A nanobody against HutD, one substitution at a time

The surface this nanobody covers on HutD, a protein from Roseobacteraceae, is a patch of strands and neighbouring loops, with nonpolar side chains, accessible backbone and two acidic residues. All structures and outcomes here come from computation, and none has been measured.

The target sequence is: MSTPIRVVRTDDWTEMPWLNGGGTTSEIAAHKEGDAWLWRLSTAIVAQDGPYSQFPGLTRISTVIAGAGTDVADKSGGDWQRITPFAPIRLEGHRQVQGRLVDGPIRFLNLFFDPTRLFASVAVTQLDGDRMTDPHETMVFCVEGQCDIGTSPGVGVKAMDLACCVPASQRLSGRASLVLISLNWIR

The starting binder is: EVQLVESGGGLVQPGGSLRLSCAASGFRVRFHYMSWVRQAPGKGLEWIGRINGLGETKYNPSLESLVTISRDNSKNTLYLQMNSLRAEDTATYYCAREQPGSSDKDSVNGLTVWGQGTTVTVSS

The two are predicted to dock like this:
């Protein structure tokens, strides 16, 4: 028997404003072993320039899902890299990184994972009609629009919903901007 | 091709309400500052307000009580709701996109992509 698809809706989030008022962070879902994350999916509103938190031992994949984007650089200096909307970027969690907003506030979707335990990838897909998931695409986050997953009965996700525990080779149908997350466990 | 198309204008009686639409194509409104602007006959451009990529709004203080800007990201469309309309609200209404990174926020000066406008006439 496969694990049922679990949908996390915005009412299920735990949101924490930043102490400096520069943004907020919400945890959408996580997978832990003891107190340590194997992976964590969160969303953050970044309302001002400044440093990002470090996550030693984790790799971060961040996607701008609202707003114009941000430049990022190591806090010690160096070349600024532009992060544009819907373009996922991988950052090692130990780095001291700062951001510089391109044009007003943004929202990130952030995946953190333990690279010694799993390999992850993130892709943004524009769905219009039907598409089959790849075998390791176990999470589907809907940025905008709506998407049904599977059949009889399927599971629906709408804007800002996450579906996790998605079995291999599921049918996605609808009209939506999706973030597809692949998890590949290391043995 | 980047394009903005306004609709919903027409004749309305004083005290009435009207909702204008602005359909965008060639870009996603969720990633930009978008504004509404009007121009009454014989007058200059008047900035009405804007909505940013996160849905936060700001208005010309003189119009704040009369207007509401909203959007539907799934339809890539902005809206301007106007209430308690007066004869002086007769104008051509435009939606416009800000040049990303412009220092000219909350004004007409930073707007670089414009629609053709839709005309609202407030008359008995």
């Amino acid at each position: 028997m496969s694990t049922p698809i679990r949908v996390v809706r915005t009412d299920d989030w735990t949101e924490m404003p930043w102490l400096n008022g520069g943004g907020t962070t919400s945890e959408i879902a996580a997978h832990k072993e003891g107190d340590a994350w194997l992976w964590r999916l969160s969303t953050a509103i970044v309302a001002q320039d400044g440093p990002y938190s470090q996550f030693p031992g984790l790799t971060r994949i961040s996607t701008v899902i609202a707003g114009a984007g941000t430049d990022v650089a190591d806090k010690s200096g160096g070349d600024w890299q532009r992060i544009t909307p819907f373009a996922p970027i991988r950052l090692e969690g130990h780095r001291q990184v700062q951001g510089r907003l391109v044009d007003g506030p943004i929202r990130f979707l952030n995946l953190f994972f333990d690279p010694t335990r799993l390999f992850a990838s993130v892709a943004v897909t524009q769905l219009d009609g039907d598409r089959m998931t790849d075998p390791h695409e176990t999470m589907v986050f809907c940025v905008e629009g709506q998407c049904d997953i599977g059949t009889s009965p399927g599971v629906g996700v709408k804007a800002m919903d996450l579906a996790c525990c998605v079995p291999a080779s599921q049918r996605l149908s609808g009209r939506a901007s999706l973030v597809l997350i692949s998890l590949n466990w290391i043995r | 091709e980047v394009q903005l198309v306004e609709s919903g204008g027409g004749l309305v009686q004083p005290g009435g309400s009207l909702r204008l639409s602005c359909a965008a194509s060639g870009f996603r409104v969720r990633f930009h500052y978008m504004s509404w602007v009007r121009q009454a006959p014989g007058k200059g451009l008047e900035w009405i307000g804007r909505i940013n990529g996160l849905g936060e709004t700001k208005y010309n203080p003189s119009l704040e009580s009369l207007v509401t800007i909203s959007r539907d990201n799934s339809k890539n469309t902005l809206y301007l709701q106007m209430n308690s309309l007066r004869a002086e609200d007769t104008a051509t209404y435009y939606c416009a996109r800000e040049q990303p990174g412009s220092s000219d926020k909350d004004s007409v000066n930073g707007l670089t992509v414009w629609g053709q406008g839709t005309t609202v006439t407030v008359s008995s």

Numbering is sequential along each chain and follows no antibody scheme. The binder's first recognition loop, CDR1, lies across target residues I65 to G67, P85 and F86, and also reaches D103, G104 and E144. CDR2 covers target I45, A66, P105 and I106, while CDR3 gathers around target D103. Each candidate is made from, and compared with, the best design so far, called the parent.

The first candidate carries G to Y at position 101, in CDR3, and is predicted to bind far less well than the parent. The backbone of G101 forms a hydrogen bond with target D103, whereas the tyrosine variant cannot be placed reliably on HutD. Glycine fits tight spaces and unusual backbone angles, and this bond may depend on either property.

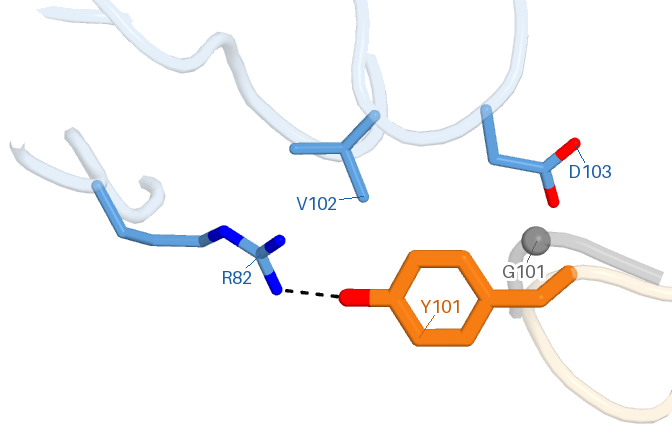
G to Y at position 101, with the old residue in gray, the new in orange, and target R82, V102 and D103 in blue. In every panel, a dashed line is a polar contact in that particular model; the description keeps to bonds found in a majority of the models.

P to G at position 100 is expected to leave the binder much less able to bind. P100 only grazes target D103, yet the model finds no convincing arrangement with glycine there. Proline restricts the backbone, so its role may be to hold CDR3 in shape.

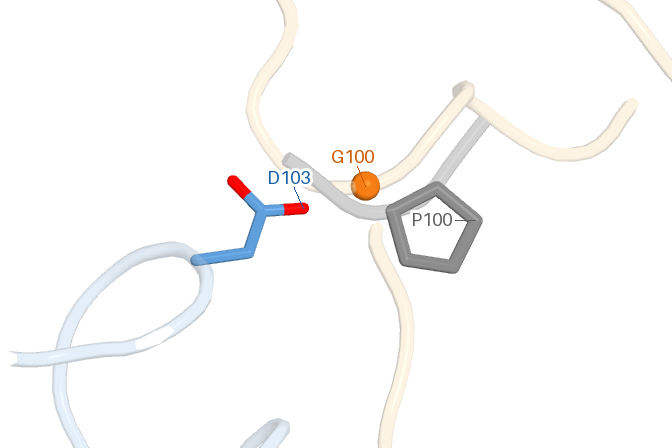
P to G at position 100, beside target D103.

The candidate with E to D at position 98, set against the parent, is a weaker predicted binder. E98 sits near the like charge of target D103. Aspartate keeps that charge on a shorter side chain, but the variant's placement is too uncertain to show why it fares worse.

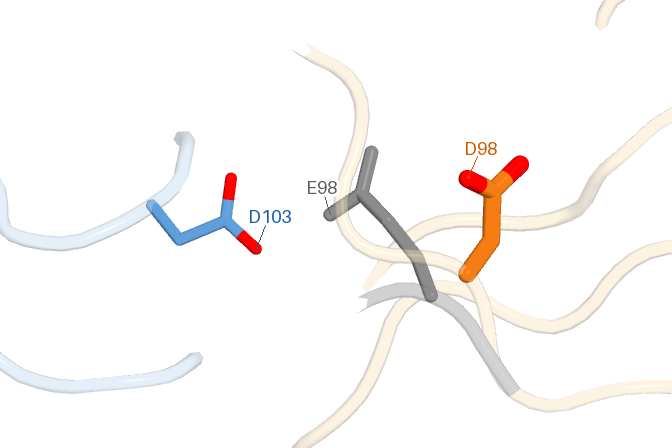
E to D at position 98, laid onto the parent's pose, with target D103.

Modelled with the target, E to F at position 56, in CDR2, seems to give a far weaker binder. E56 makes only glancing contact with target P105, and no dependable complex emerges with phenylalanine. Aromatic rings often stack well against proline, but that possibility is evidently not enough here.

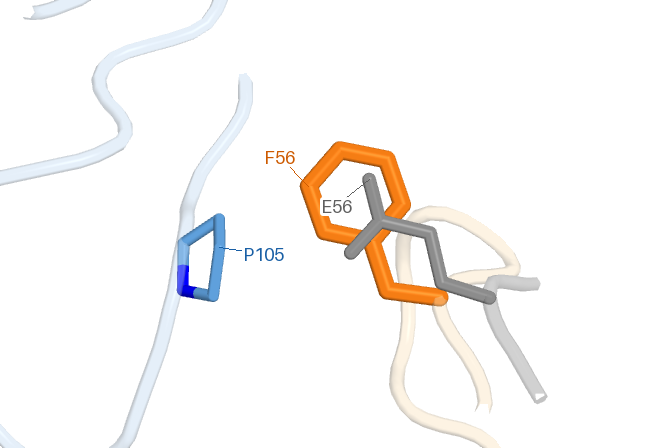
E to F at position 56, beside target P105.

Per the model, Q to K at position 99 probably enhances recognition of the target, and this candidate becomes the parent. Glutamine and lysine both merely brush target D103, so direct contacts do not explain the gain. A positive charge near that acidic residue may help at a distance.

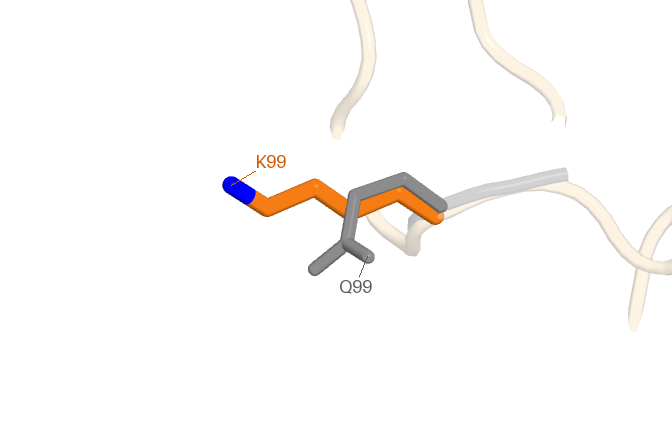
Q to K at position 99, with no target residue close enough to draw.

Carrying P to Y at position 100, the binder falls far short of its new parent in predicted binding. Proline's slight contact with target D103 gives way to a complex the model cannot settle. Both a tiny and a bulky replacement fare badly, which suggests that proline's constraint on the loop is what matters.

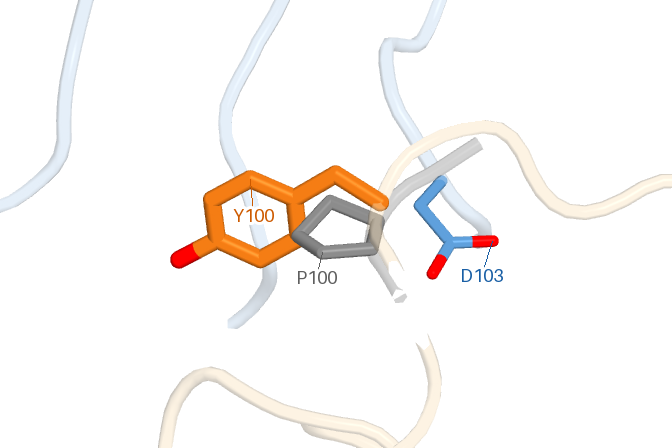
P to Y at position 100, laid onto the parent's pose, with target D103.

K to R at position 99 is expected to leave the binder less able to bind. K99 hardly meets target D103, and the arginine variant has no well-defined placement. Since both residues are positive, charge alone cannot explain the preference; the broader tip of arginine may fit the loop less comfortably.

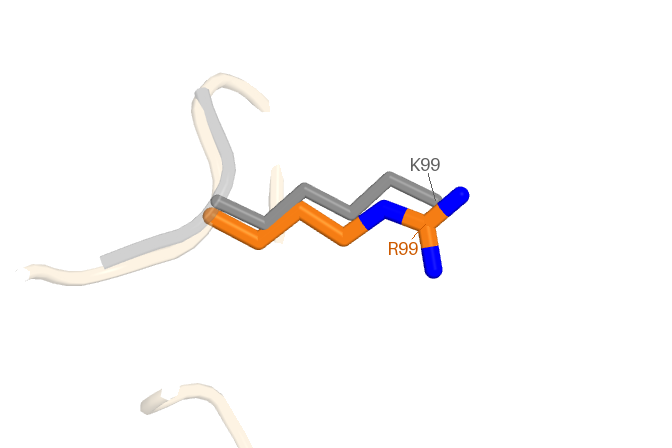
K to R at position 99, with no target residue near enough to appear.

Set against the parent, L to Y at position 54 is computed to give a much weaker binder. L54 nestles among target I45, A66, P105 and I106, a nonpolar cluster well suited to a branched hydrocarbon. The tyrosine variant does not dock convincingly, perhaps because its ring and hydroxyl are too large and polar for the site.

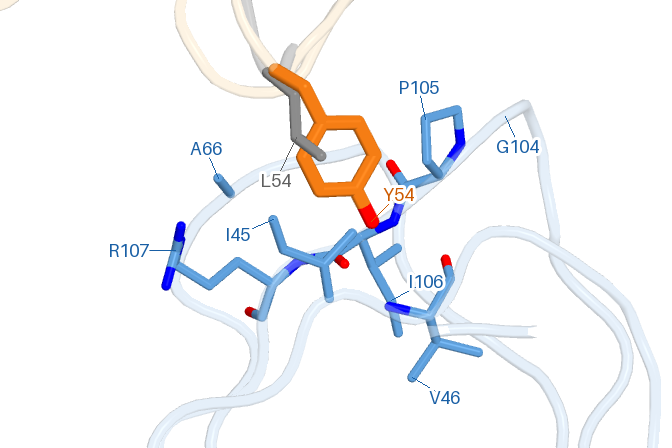
L to Y at position 54, laid onto the parent's pose, with target residues including I45, A66, P105 and I106.

In the modelled complex, F to Y at position 31, in CDR1, seems to weaken binding. In the parent, F31 rests against target I65, A66, G67, P85 and F86; with tyrosine, the binder's position becomes uncertain. The only addition is a hydroxyl, which may lack room or a hydrogen-bonding partner on this largely nonpolar surface.

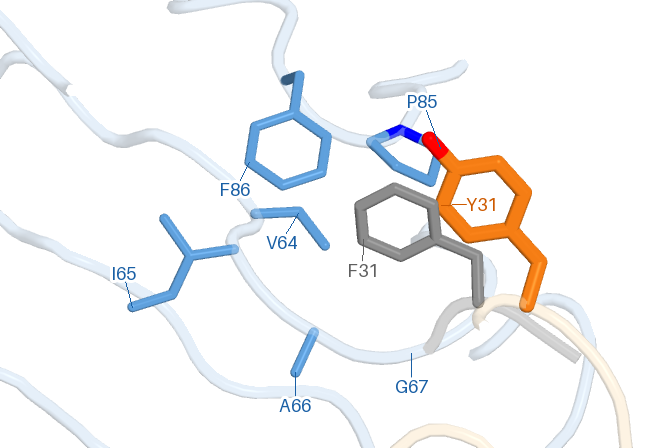
F to Y at position 31, with target V64, I65, A66, G67, P85 and F86.

According to the model, E to Q at position 98 probably impairs recognition. Glutamine removes the negative charge near target D103 but makes no lasting target contact, and binder F31 loses its contact with target I65. Relieving an apparent repulsion does not by itself improve this design.

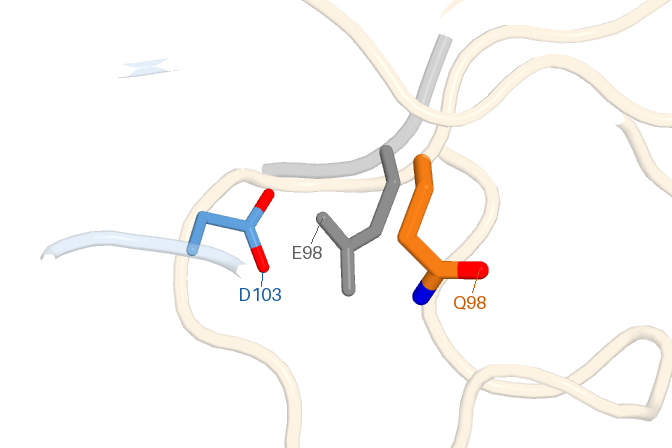
E to Q at position 98, with target D103.

The binder carrying F to N at position 31 is predicted to underperform the parent by a wide margin. The ring that spans target I65 to G67, P85 and F86 is gone, and no trustworthy complex is found. Small, polar asparagine costs more than tyrosine, consistent with a site that favors a broad nonpolar face.

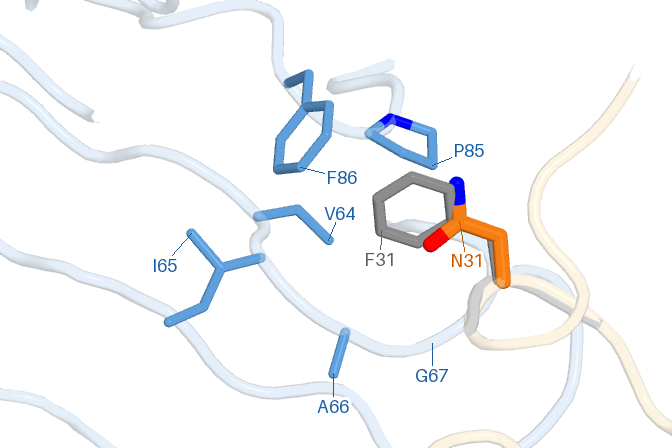
F to N at position 31, laid onto the parent's pose, with target residues including A66, G67, P85 and F86.

L to H at position 54 is expected to leave the binder far less able to bind. Leucine fits against target I45, A66, P105 and I106, while the histidine variant's placement is unresolved. Like tyrosine, histidine brings a flat ring with polar atoms to a spot that appears to prefer an aliphatic side chain.

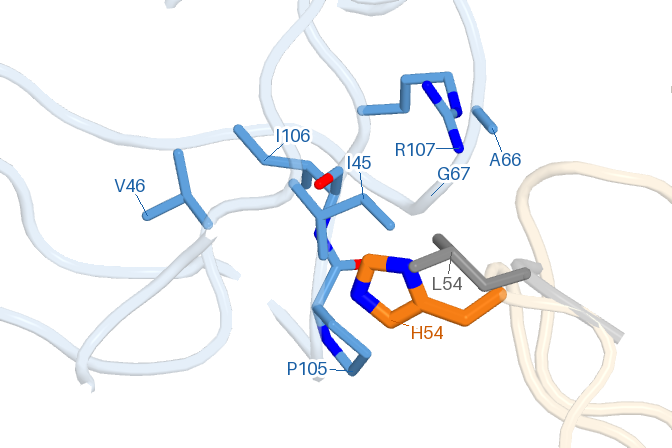
L to H at position 54, laid onto the parent's pose, with target residues including I45, A66, P105 and I106.

Compared with the parent, the candidate with Y to F at position 33, in CDR1, is a far weaker predicted binder. Y33 lies against target D103 and G104, and without its hydroxyl the model cannot seat the binder reliably. No hydrogen bond from that hydroxyl to the target is identified, so the contacts leave the size of the loss unexplained.

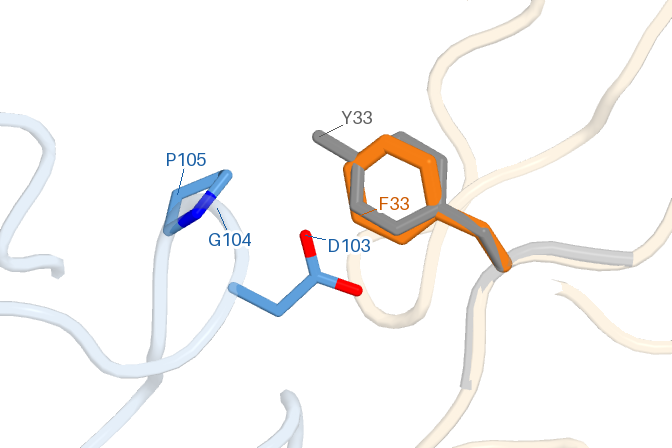
Y to F at position 33, laid onto the parent's pose, with target D103, G104 and P105.

Modelled with the target, R to M at position 30 seems to give a stronger binder, which becomes the parent and retains K99. R30 forms a salt bridge with target E144, hydrogen bonds to the backbone of target I65, and leans on target A66 and V143. Methionine keeps only the A66 contact and the position's backbone-to-backbone hydrogen bond with target G67, while binder F31 loses touch with target I65. These losses do not explain a gain, though a nonpolar side chain may be easier to bury here than a charged one.

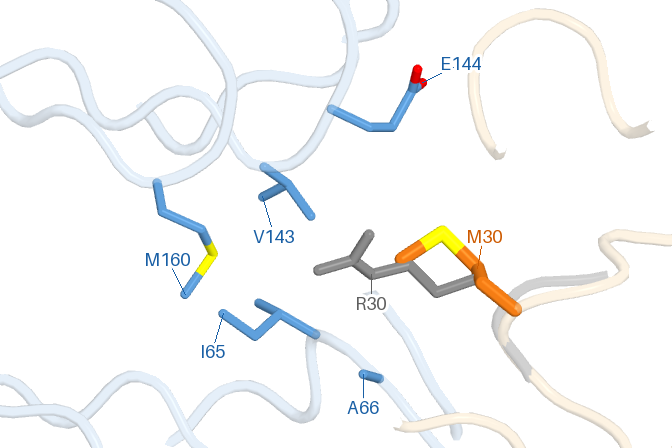
R to M at position 30, with target I65, A66, V143, E144 and M160.

Per the model, E to Y at position 98 probably enhances recognition, and the substitution is kept. The like charge near target D103 disappears, tyrosine makes no persistent target contact, and binder F31 loses its contact with target A66. Glutamine also removes the charge yet fares worse, albeit in an earlier parent, so tyrosine may contribute something further, such as support for the shape of CDR3.

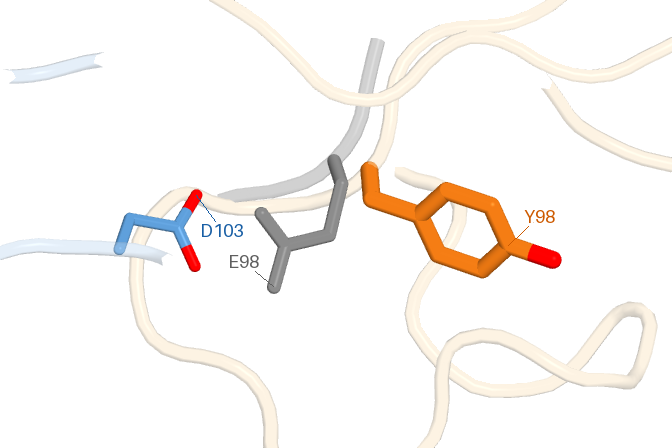
E to Y at position 98, with target D103.

The best design overall combines R to M at position 30, E to Y at position 98 and Q to K at position 99. It is predicted to bind far better than the start, with moderate confidence in the modelled interface. Its sequence is: EVQLVESGGGLVQPGGSLRLSCAASGFRVMFHYMSWVRQAPGKGLEWIGRINGLGETKYNPSLESLVTISRDNSKNTLYLQMNSLRAEDTATYYCARYKPGSSDKDSVNGLTVWGQGTTVTVSS

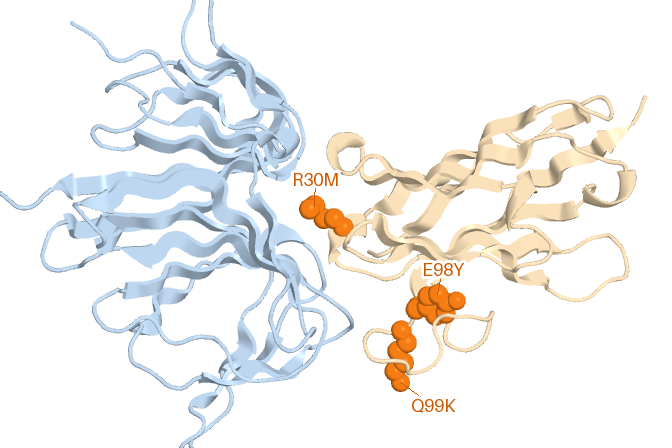
The whole final complex, with the target pale blue, the binder pale orange, and side chains that differ from the start as orange spheres.

The predictions favor a binder with two nonpolar anchors: phenylalanine at position 31 against target G67, P85 and F86, and leucine at position 54 among target I45, A66, P105 and I106. Around target D103, they favor Y33 with its hydroxyl, and P100 beside G101, whose backbone supplies a hydrogen bond. Methionine is preferred to arginine at position 30, where the backbone bonds to target G67. The final model also has salt bridges from binder K105 to target D103 and from binder R28 to target E144, though no substitution tests either.

At the margin of the interface, the predictions prefer tyrosine at position 98 to glutamate, aspartate or glutamine, and lysine at position 99 to glutamine or arginine. They disfavor more polar side chains at either anchor, phenylalanine at position 33 or 56, and disturbance of the proline and glycine pair in CDR3.